The binder, a 63-residue minibinder, covered a broad face of a DUF4262 domain-containing protein from Bradyrhizobium. That face included an exposed strand edge, the helices around it and a neighbouring group of loops.

Target sequence: MFTALDAPTERLDKHEQNFVEKIRNHGWFGTHVMPDSEGPGFIYTTGFWLKFGFPEVILFSMRQQTAQDTFWTIYRELEAGRRPPIGEPTDAVFQNVAAVFLPVSLRQYPNYLGWSRWFYGNDEFECLHLVYPDRDGHFPWAAEASAEARAAQPDLTDGNWQGLRKVS

Starting binder: MKRLRLIYDAEDEVFIYEDVDRIGEIVEIVEKDHPKYKSLIKEFEEYDKNQPSGPSGKNIIVE

Backbone model:
């Protein structure tokens, strides 16, 4: 797989060089995007696809340190050959809450995944939204979820939280 | 007018304004010694501390 790691150093500016060096040294990097008028803040990975053939991961409205720790936990699970399930609750990521990995629609990639698109030079990599419940235990698709909780984690699926499975 | 996205890189201590419509197009870089850095880092820290560490009202515990 050809990526920005294969680009001659003279073709990269200083910040592009720093970005690829972090991925070369650690296997991945998390890009933290500040909130704006379009939506909440978020953090997403670059490097999981190259190293593991596993989708990149995006998290919304999470404290930076918690998100970094979460991505390292996923990284270590992938190194061990374990893959979290997609579309159903899993305890593989957080000890005290279940979360759900859902596919990010390709139509959302320009809105969220700029550095991953730059790194790979295409949109052929996959991405999952790691969705977590609100303070009352309600996922954003639940009827009980507040407007605030729903706004904190937008639906990045192909619509209506597509890919979600019923487990009970 | 360009649609800009603000990125924070804590490891390099830099804020990056990126053009949302032009992939990889950096519009402005605000390094630690730049006059704007103090206001941006204050904004980030206020934003970040107000994010829940977890959805249940407890800190998320990561393995």
């Amino acid at each position: 797989m050809f990526t920005a790691l294969d680009a001659p150093t003279e073709r990269l500016d200083k910040h592009e060089q720093n970005f690829v060096e972090k991925i070369r040294n650690h296997g991945w990097f998390g890009t933290h995007v500040m909130p704006d008028s379009e939506g909440p803040g978020f953090i997403y990975t670059t490097g999981f696809w190259l190293k593991f053939g596993f989708p990149e991961v995006i998290l919304f409205s999470m404290r930076q340190q918690t998100a970094q720790d979460t991505f390292w936990t996923i990284y270590r699970e992938l190194e061990a050959g374990r893959r979290p399930p997609i579309g159903e609750p899993t305890d593989a990521v957080f000890q005290n809450v279940a979360a759900v990995f859902l596919p990010v629609s390709l139509r959302q990639y320009p809105n969220y995944l700029g550095w991953s698109r730059w790194f790979y030079g295409n949109d052929e990599f996959e991405c999952l939204h790691l969705v977590y419940p609100d303070r009352d235990g309600h996922f954003p698709w639940a009827a009980e979820a507040s407007a605030e909780a729903r706004a904190a984690q937008p639906d990045l699926t192909d619509g209506n939280w597509q890919g979600l499975r019923k487990v009970s | 007018m360009k649609r800009l996205r603000l990125i924070y890189d804590a490891e390099d201590e830099v804020f990056i304004y990126e053009d949302v419509d032009r992939i990889g197009e950096i519009v402005e870089i605000v390094e630690k010694d730049h006059p704007k850095y103090k206001s941006l880092i204050k904004e980030f820290e206020e934003y970040d501390k107000n994010q829940p560490s977890g959805p249940s009202g407890k800190n998320i515990i990561v393995e």

All structures and outcomes here came from computation, and none was measured in an assay. Each step was made on the template, meaning the best design up to that point.

## Step 1: Position 31

Binder Glu31, a loop residue salt-bridged to target Lys14, was changed to Thr. Against the target, the variant was predicted to perform on par with the template, which was kept. Thr31 made no steady contact, so the bridge appeared dispensable, as solvent-exposed ion pairs often are.

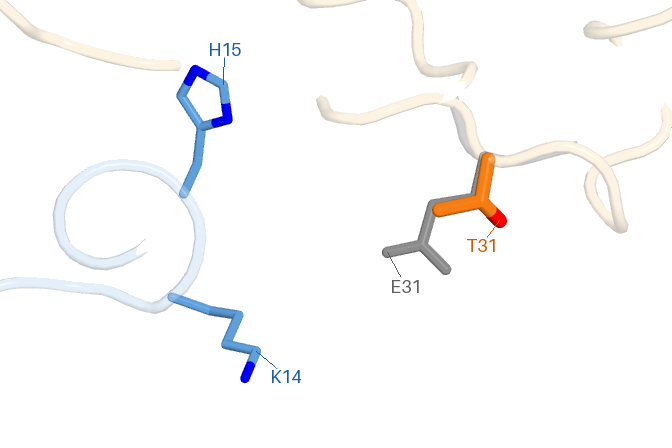
Glu31 to Thr near target Lys14 and His15, with the old side chain gray, the new one orange and target residues blue. In every panel, a dashed line is a polar contact in that particular model; the text goes by what most predictions agree on, which may be fewer bonds.

## Step 2: Position 63

The binder's C-terminal Glu63, which had no steady partner, became Phe. Predicted affinity stood above that of the template, and the substitution was carried forward. The ring lay against the target loop of Tyr132, Pro133, Asp134 and Arg135, while binder Gly54 and Lys58 gained backbone hydrogen bonds to target Thr66 and Gln95. Burying an aromatic ring probably anchored the whole tail.

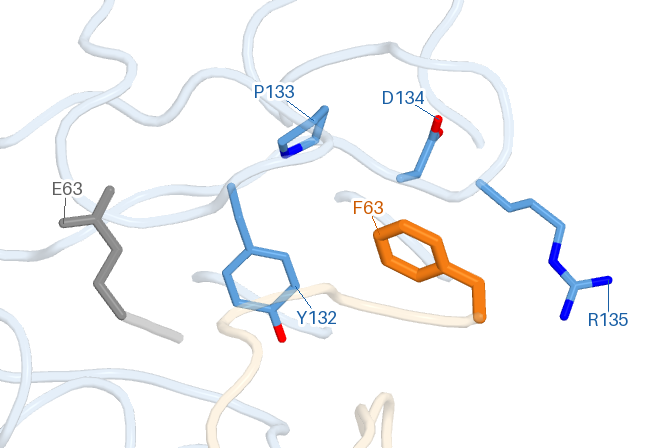
Glu63 to Phe beside target Tyr132, Pro133, Asp134 and Arg135, with the old binder laid onto the new pose.

## Step 3: Positions 44 and 53

Next came Phe44 to Tyr and Ser53 to Gly. Phe44, in the binder's helix, had touched target His32, Met34 and Gln64, and loop residue Ser53 had rested on target Arg63. Modelled affinity was raised, and both substitutions entered the template.

Tyr44 kept His32 and Met34, while Gly53 only grazed the target. The backbones of binder Gln51 and Gly57 gained hydrogen bonds to target Arg63 and Asp69, though Asp48 lost one to Arg63. Glycine may have let the loop settle better, but neither substitution was tested alone.

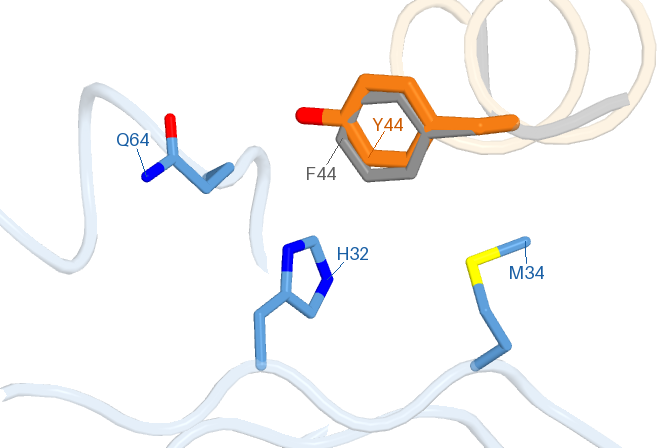
Phe44 to Tyr, with target His32, Met34 and Gln64.

## Step 4: Positions 23 and 59

Binder loop residues Ile23 and Asn59 both became Tyr. Ile23 had leaned on target Arg117 and Trp118, and Asn59 had hydrogen-bonded to target Thr73 and the backbones of Val93 and Gln95. The variant was predicted to perform worse than the template and was dropped.

Tyr23 kept the same partners. Tyr59 held Thr73 and Gln95 but not Val93, and binder Gly57 lost its bond to Asp69. A ring at 59 may have crowded the tail, although Tyr23 could share the blame.

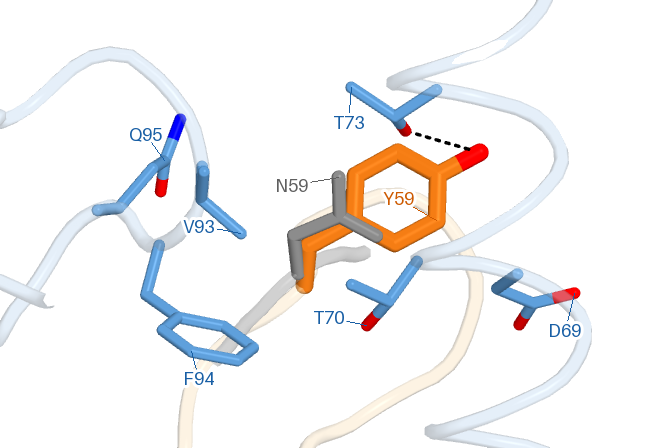
Asn59 to Tyr, with target Asp69, Thr70, Thr73, Val93, Phe94 and Gln95.

## Step 5: Positions 9 and 60

Asp9 to Glu was paired with Ile60 to Ala. Asp9, on the binder's first strand, had formed a salt bridge with target Lys22, and Ile60 in the tail had lain along target Gln95 and Asn96. Computed affinity stood level with the template's, and neither was retained. Glu9 reached target His15 and Phe29 instead, while Ala60 made only glancing contact. Either both original contacts mattered little, or a gain offset a loss.

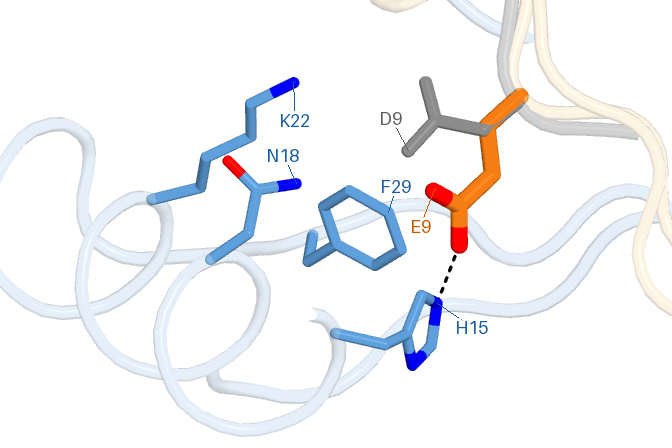
Asp9 to Glu, with target His15, Asn18, Lys22 and Phe29.

## Step 6: Position 2

Lys2, at the binder's N-terminus and without a steady target contact, became Ala. Predicted affinity was neither raised nor lowered, and the template stayed. Ala2 likewise had no partner, which probably explained the indifference.

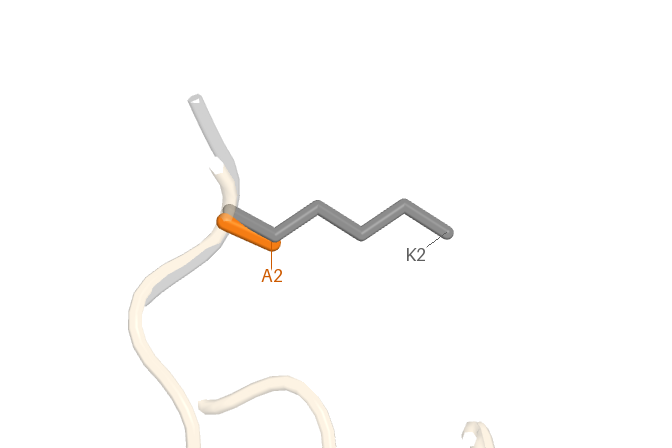
Lys2 to Ala, with no target residue close enough to be drawn.

## Step 7: Positions 7, 57 and 61

This step combined Ile7 to Tyr, Gly57 to Ile and Ile61 to Pro. Binder Ile7 had touched target Thr31, and Gly57 had bonded to Asp69. Ile61 had nestled among target Met62, Phe94, Val97 and Tyr132, its backbone bonded to Asn96. The variant was predicted to perform far worse than the template and was discarded.

Tyr7 added target Val33 and Trp115, and Ile57 spread from Thr66 to Thr73 and Phe94, but Pro61 lost every steady contact. Binder Pro52 and Gly54 also lost backbone bonds. Proline lacks an amide hydrogen and could not mimic isoleucine in that hydrophobic pocket, a plausible cause, though bulk at 57 or 7 may have contributed.

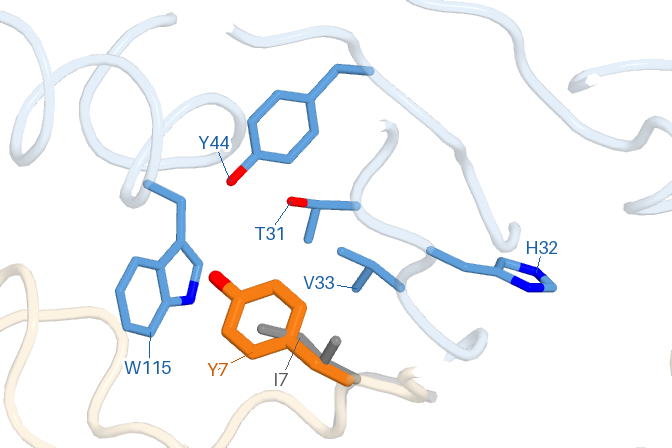
Ile7 to Tyr, with the target's Thr31, His32, Val33, Tyr44 and Trp115.

## Step 8: Positions 49, 58 and 59

The substitutions were Lys49 to Ser, Lys58 to Tyr and Asn59 to His. Binder Lys49 had made a backbone bond to target Arg63, Lys58 had brushed Gln95, and Asn59 had held Thr73, Val93 and Gln95. Expected affinity stood level with that of the template, which remained.

Ser49 lost its contact, His59 bonded through its backbone to target Asn96, and Tyr58 reached Pro133, Asp134 and Arg135. That new aromatic contact may have compensated for backbone bonds lost along the loop.

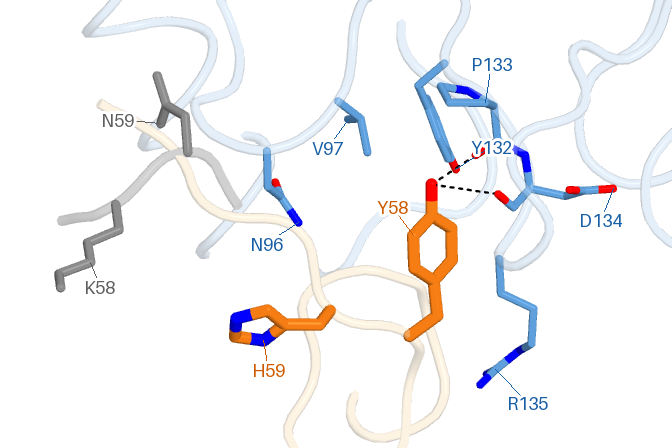
Asn59 to His and Lys58 to Tyr, with target Asn96, Val97 and Tyr132 through Arg135, and the old binder laid onto the new pose.

## Step 9: Positions 24, 44 and 57

Gly24 to Trp came with Tyr44 to Pro and Gly57 to Ala. Binder Gly24 had skimmed target Glu16, Trp115 and Trp118, Tyr44 had covered His32 and Met34, and Gly57 had bonded to Asp69. Modelled affinity was sharply lowered, and the template was kept.

The pose shifted. Trp24 met both target tryptophans, Pro44 touched Met34 and Pro35, and Ala57 touched Asp69 and Thr70. Proline probably distorted the helix, since binder Asp48 and Lys49 lost their bonds to target Gln64 and Arg63, respectively, though Asp48 gained a salt bridge to the latter. Replacing either glycine could also have strained a loop.

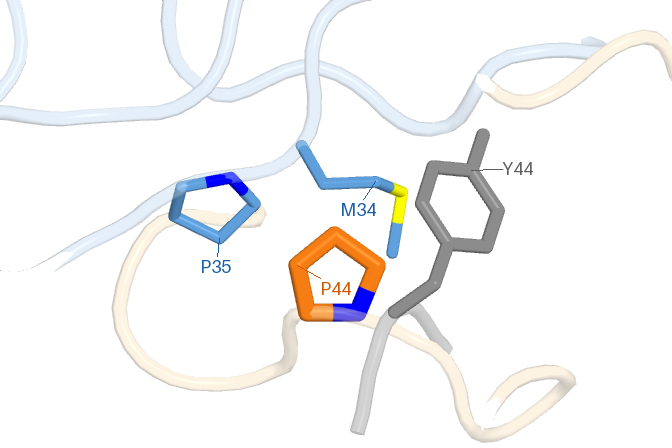
Tyr44 to Pro beside target Met34 and Pro35, with the old binder laid onto the new pose.

## Step 10: Positions 11 and 12

In a binder turn, Glu11 became Leu and Asp12 became Tyr. Glu11 had grazed target Lys22, while Asp12 had salt-bridged it and hydrogen-bonded to Asn18. The variant was predicted to perform on par with the template and was not adopted. Leu11 rested on Lys22, Tyr12 rested on Asn18, and binder Asp9 lost its bridge too. Nonpolar contact apparently served as well as charge pairing here.

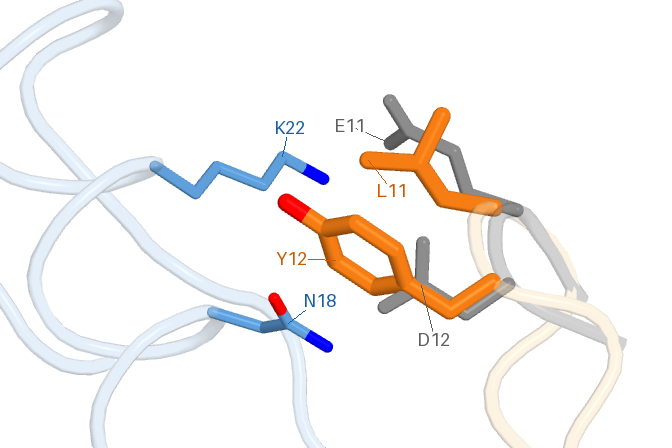
Asp12 to Tyr and Glu11 to Leu, with target Asn18 and Lys22.

## Step 11: Positions 11 and 52

Binder Glu11, at the fringe of target Lys22, became Arg, and Pro52, backbone-paired with target Arg63, became Gly. Predicted affinity stood below the template's, so both were dropped.

Arg11 made only faint contacts. Gly52 paired with Ser61 as well as Arg63, but binder Lys49, Gln51 and Gly54 lost backbone bonds. Losing proline's rigidity, or putting a positive charge near Lys22, could each account for the decline.

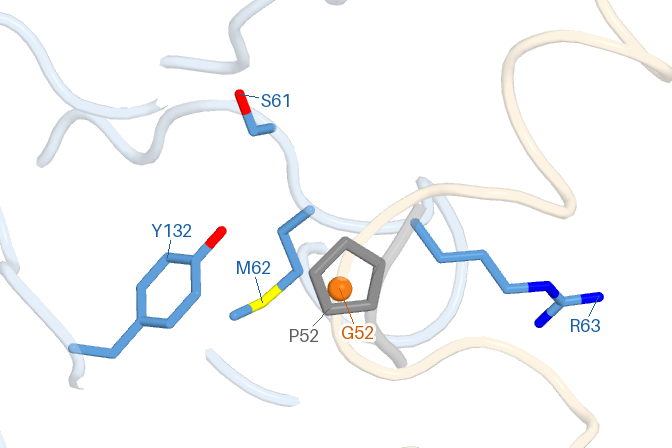
Pro52 to Gly, with target Ser61, Met62, Arg63 and Tyr132.

## Step 12: Position 10

Binder Ala10, a loop residue just within reach of target Gln64, became Val. Computed affinity was essentially unchanged, as was the template. Val10 sat more fully against Gln64, but covering a little more of a polar side chain presumably offered little.

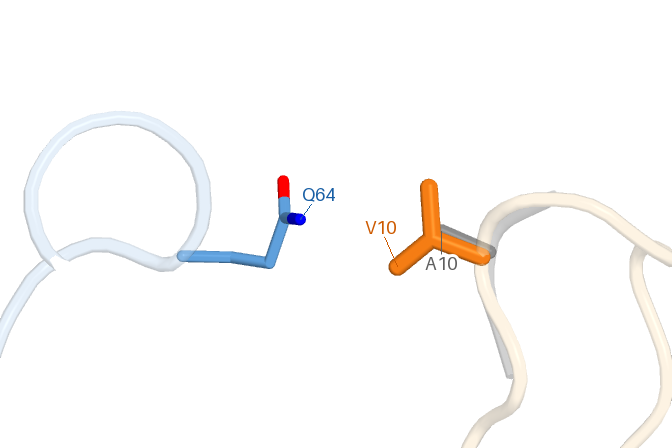
Ala10 to Val beside target Gln64.

## Step 13: Positions 49, 61 and 63

Lys49 to Ser was joined by Ile61 to Thr and Phe63 back to Glu. Binder Lys49 had bonded to target Arg63, Ile61 had filled the pocket by Phe94 and Val97, and Phe63 had covered Tyr132 through Arg135. The variant was predicted to perform worse than the template and was set aside.

Ser49 and Thr61 kept only marginal contacts, Glu63 had no steady one, and backbone bonds were lost along the loop. Since step 2 had isolated the value of Phe63, its removal probably contributed, perhaps along with the more polar residue at 61.

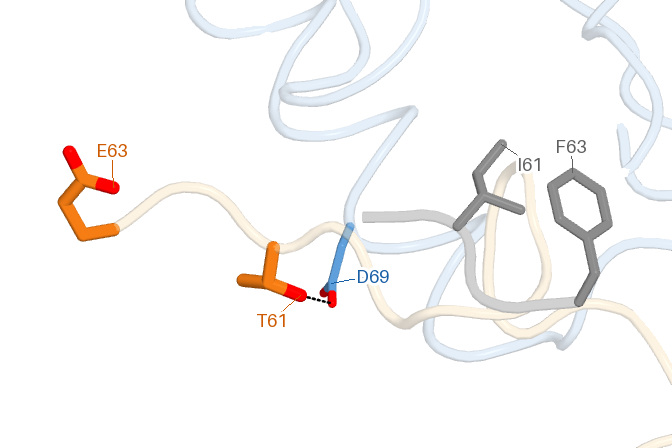
Ile61 to Thr and Phe63 to Glu, with target Asp69, and the old binder laid onto the new pose.

## Step 14: Positions 18, 23 and 37

This step brought Glu18 to Val, Ile23 to Pro and Tyr37 to Trp. Glu18, on the binder's second strand, had hydrogen-bonded to target Trp115, Ile23 had touched Arg117 and Trp118, and helical Tyr37 had no steady contact. Predicted affinity stood above that of the template, and all three were carried forward.

Val18 now lay against Trp115, joined by binder Ile7, and binder Arg5 gained a bond to target Asn111. Pro23 kept the old partners, and Trp37 still had none. A more hydrophobic cover for the target's tryptophans was a likely reason, though no substitution could be credited alone.

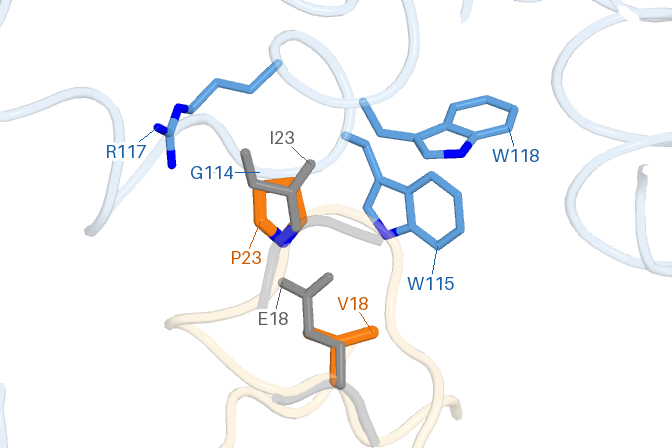
Ile23 to Pro and Glu18 to Val, with target Gly114, Trp115, Arg117 and Trp118.

## Step 15: Position 60

Binder Ile60, lying along target Gln95 and Asn96, became Gln. Modelled affinity was neither raised nor lowered, and Ile stayed. Gln60 kept both partners and hydrogen-bonded to Gln95, while binder Phe63 slipped off Tyr132 and Pro133. Together with the earlier Ala, this suggested a permissive position.

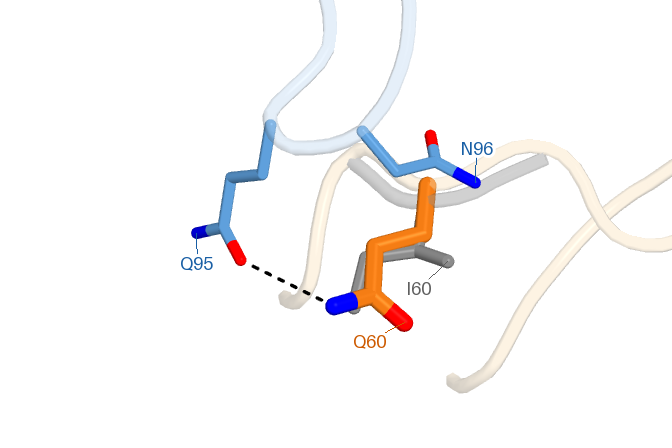
Ile60 to Gln, with target Gln95 and Asn96.

## Step 16: Positions 8, 44 and 59

Tyr8 to Gln accompanied Tyr44 back to Phe and Asn59 to Phe. Binder Tyr8 had been backbone-paired with target His32, Tyr44 had touched His32 and Met34, and Asn59 had bonded to Thr73 and Gln95. The variant was predicted to perform worse than the template and was not kept.

Gln8 preserved the pairing and added hydrogen bonds to His32 and Gln64, and Phe44 regained Gln64. Phe59 kept the Gln95 pairing and touched Asp69 and Thr73, but could not hydrogen-bond to the threonine. A large ring at 59 was again suspect, though the contacts gave no clear explanation.

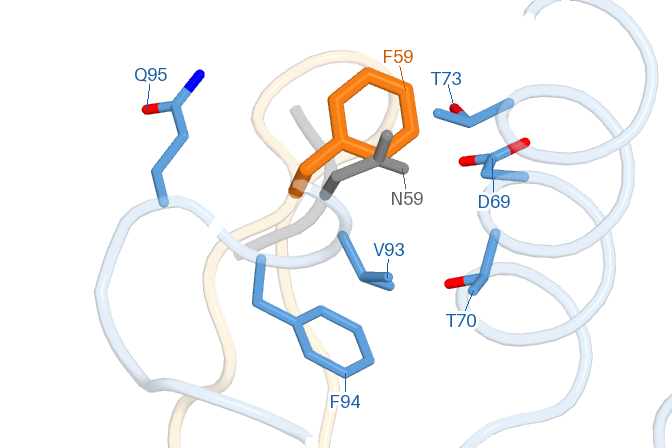
Asn59 to Phe, with target Asp69, Thr70, Thr73, Val93, Phe94 and Gln95.

## Step 17: Position 29

Ile29, on the binder's third strand against target His15, became Val. Expected affinity stood level with that of the template, which was retained. Val29 still reached His15, so the extra carbon seemed unnecessary.

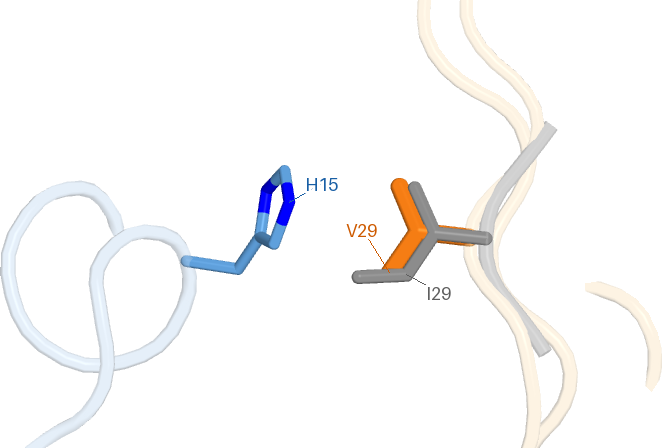
Ile29 to Val beside target His15.

## Step 18: Positions 29 and 55

Ile29 to Val, at the contact with target His15, was repeated alongside Pro55 to Gly, a binder loop residue that had grazed target Asp69. Predicted affinity was again about the same, and the template stayed. Val29 held His15, and Gly55 had no steady contact. Binder Gly57 lost its Asp69 bond while Asn59 gained bonds to the backbones of target Thr70 and Val93, possibly an even trade.

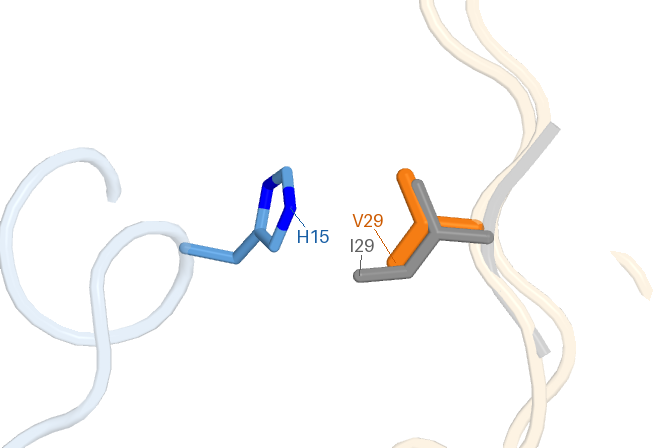
Ile29 to Val, with target His15.

## The resulting design

The best design was the template from step 14, carrying Glu18 to Val, Ile23 to Pro, Tyr37 to Trp, Phe44 to Tyr, Ser53 to Gly and Glu63 to Phe. It was predicted to bind far better than the starting binder, with a confidently modelled interface.

Final binder: MKRLRLIYDAEDEVFIYVDVDRPGEIVEIVEKDHPKWKSLIKEYEEYDKNQPGGPSGKNIIVF

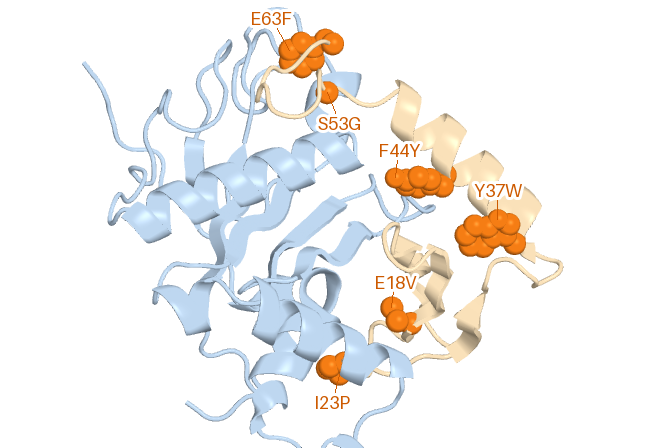
The whole final complex, with the target pale blue, the binder pale orange and side chains that differ from the start as orange spheres.

## What the target wants

The predictions favored a binder that paired residues 6 and 8 with the backbone of target Met34 and His32, and covered those side chains with an aromatic residue at 44 in an intact helix. Compact nonpolar residues at binder 7, 18, 23 and 26 suited the patch around target Trp115 and Trp118.

In the tail, they favored Phe63 against target Tyr132 through Arg135, the only gain traced to a single substitution, and Ile61 in the pocket of Met62, Phe94, Val97 and Tyr132. Binder Pro52, Gly53, Gly57 and Asn59 accompanied a loop that hydrogen-bonded, largely through its backbone, to target Arg63, Thr66, Asp69 and Gln95.

Binder positions 2, 10, 29, 31 and 60 tolerated the changes tried, and the salt bridges to target Lys14 and Lys22 looked replaceable. The predictions argued against Glu at 63 and, on evidence only from combined substitutions, against proline at 44 or 61, a side chain at 57, Tyr or Phe at 59, and Arg11 together with Gly52.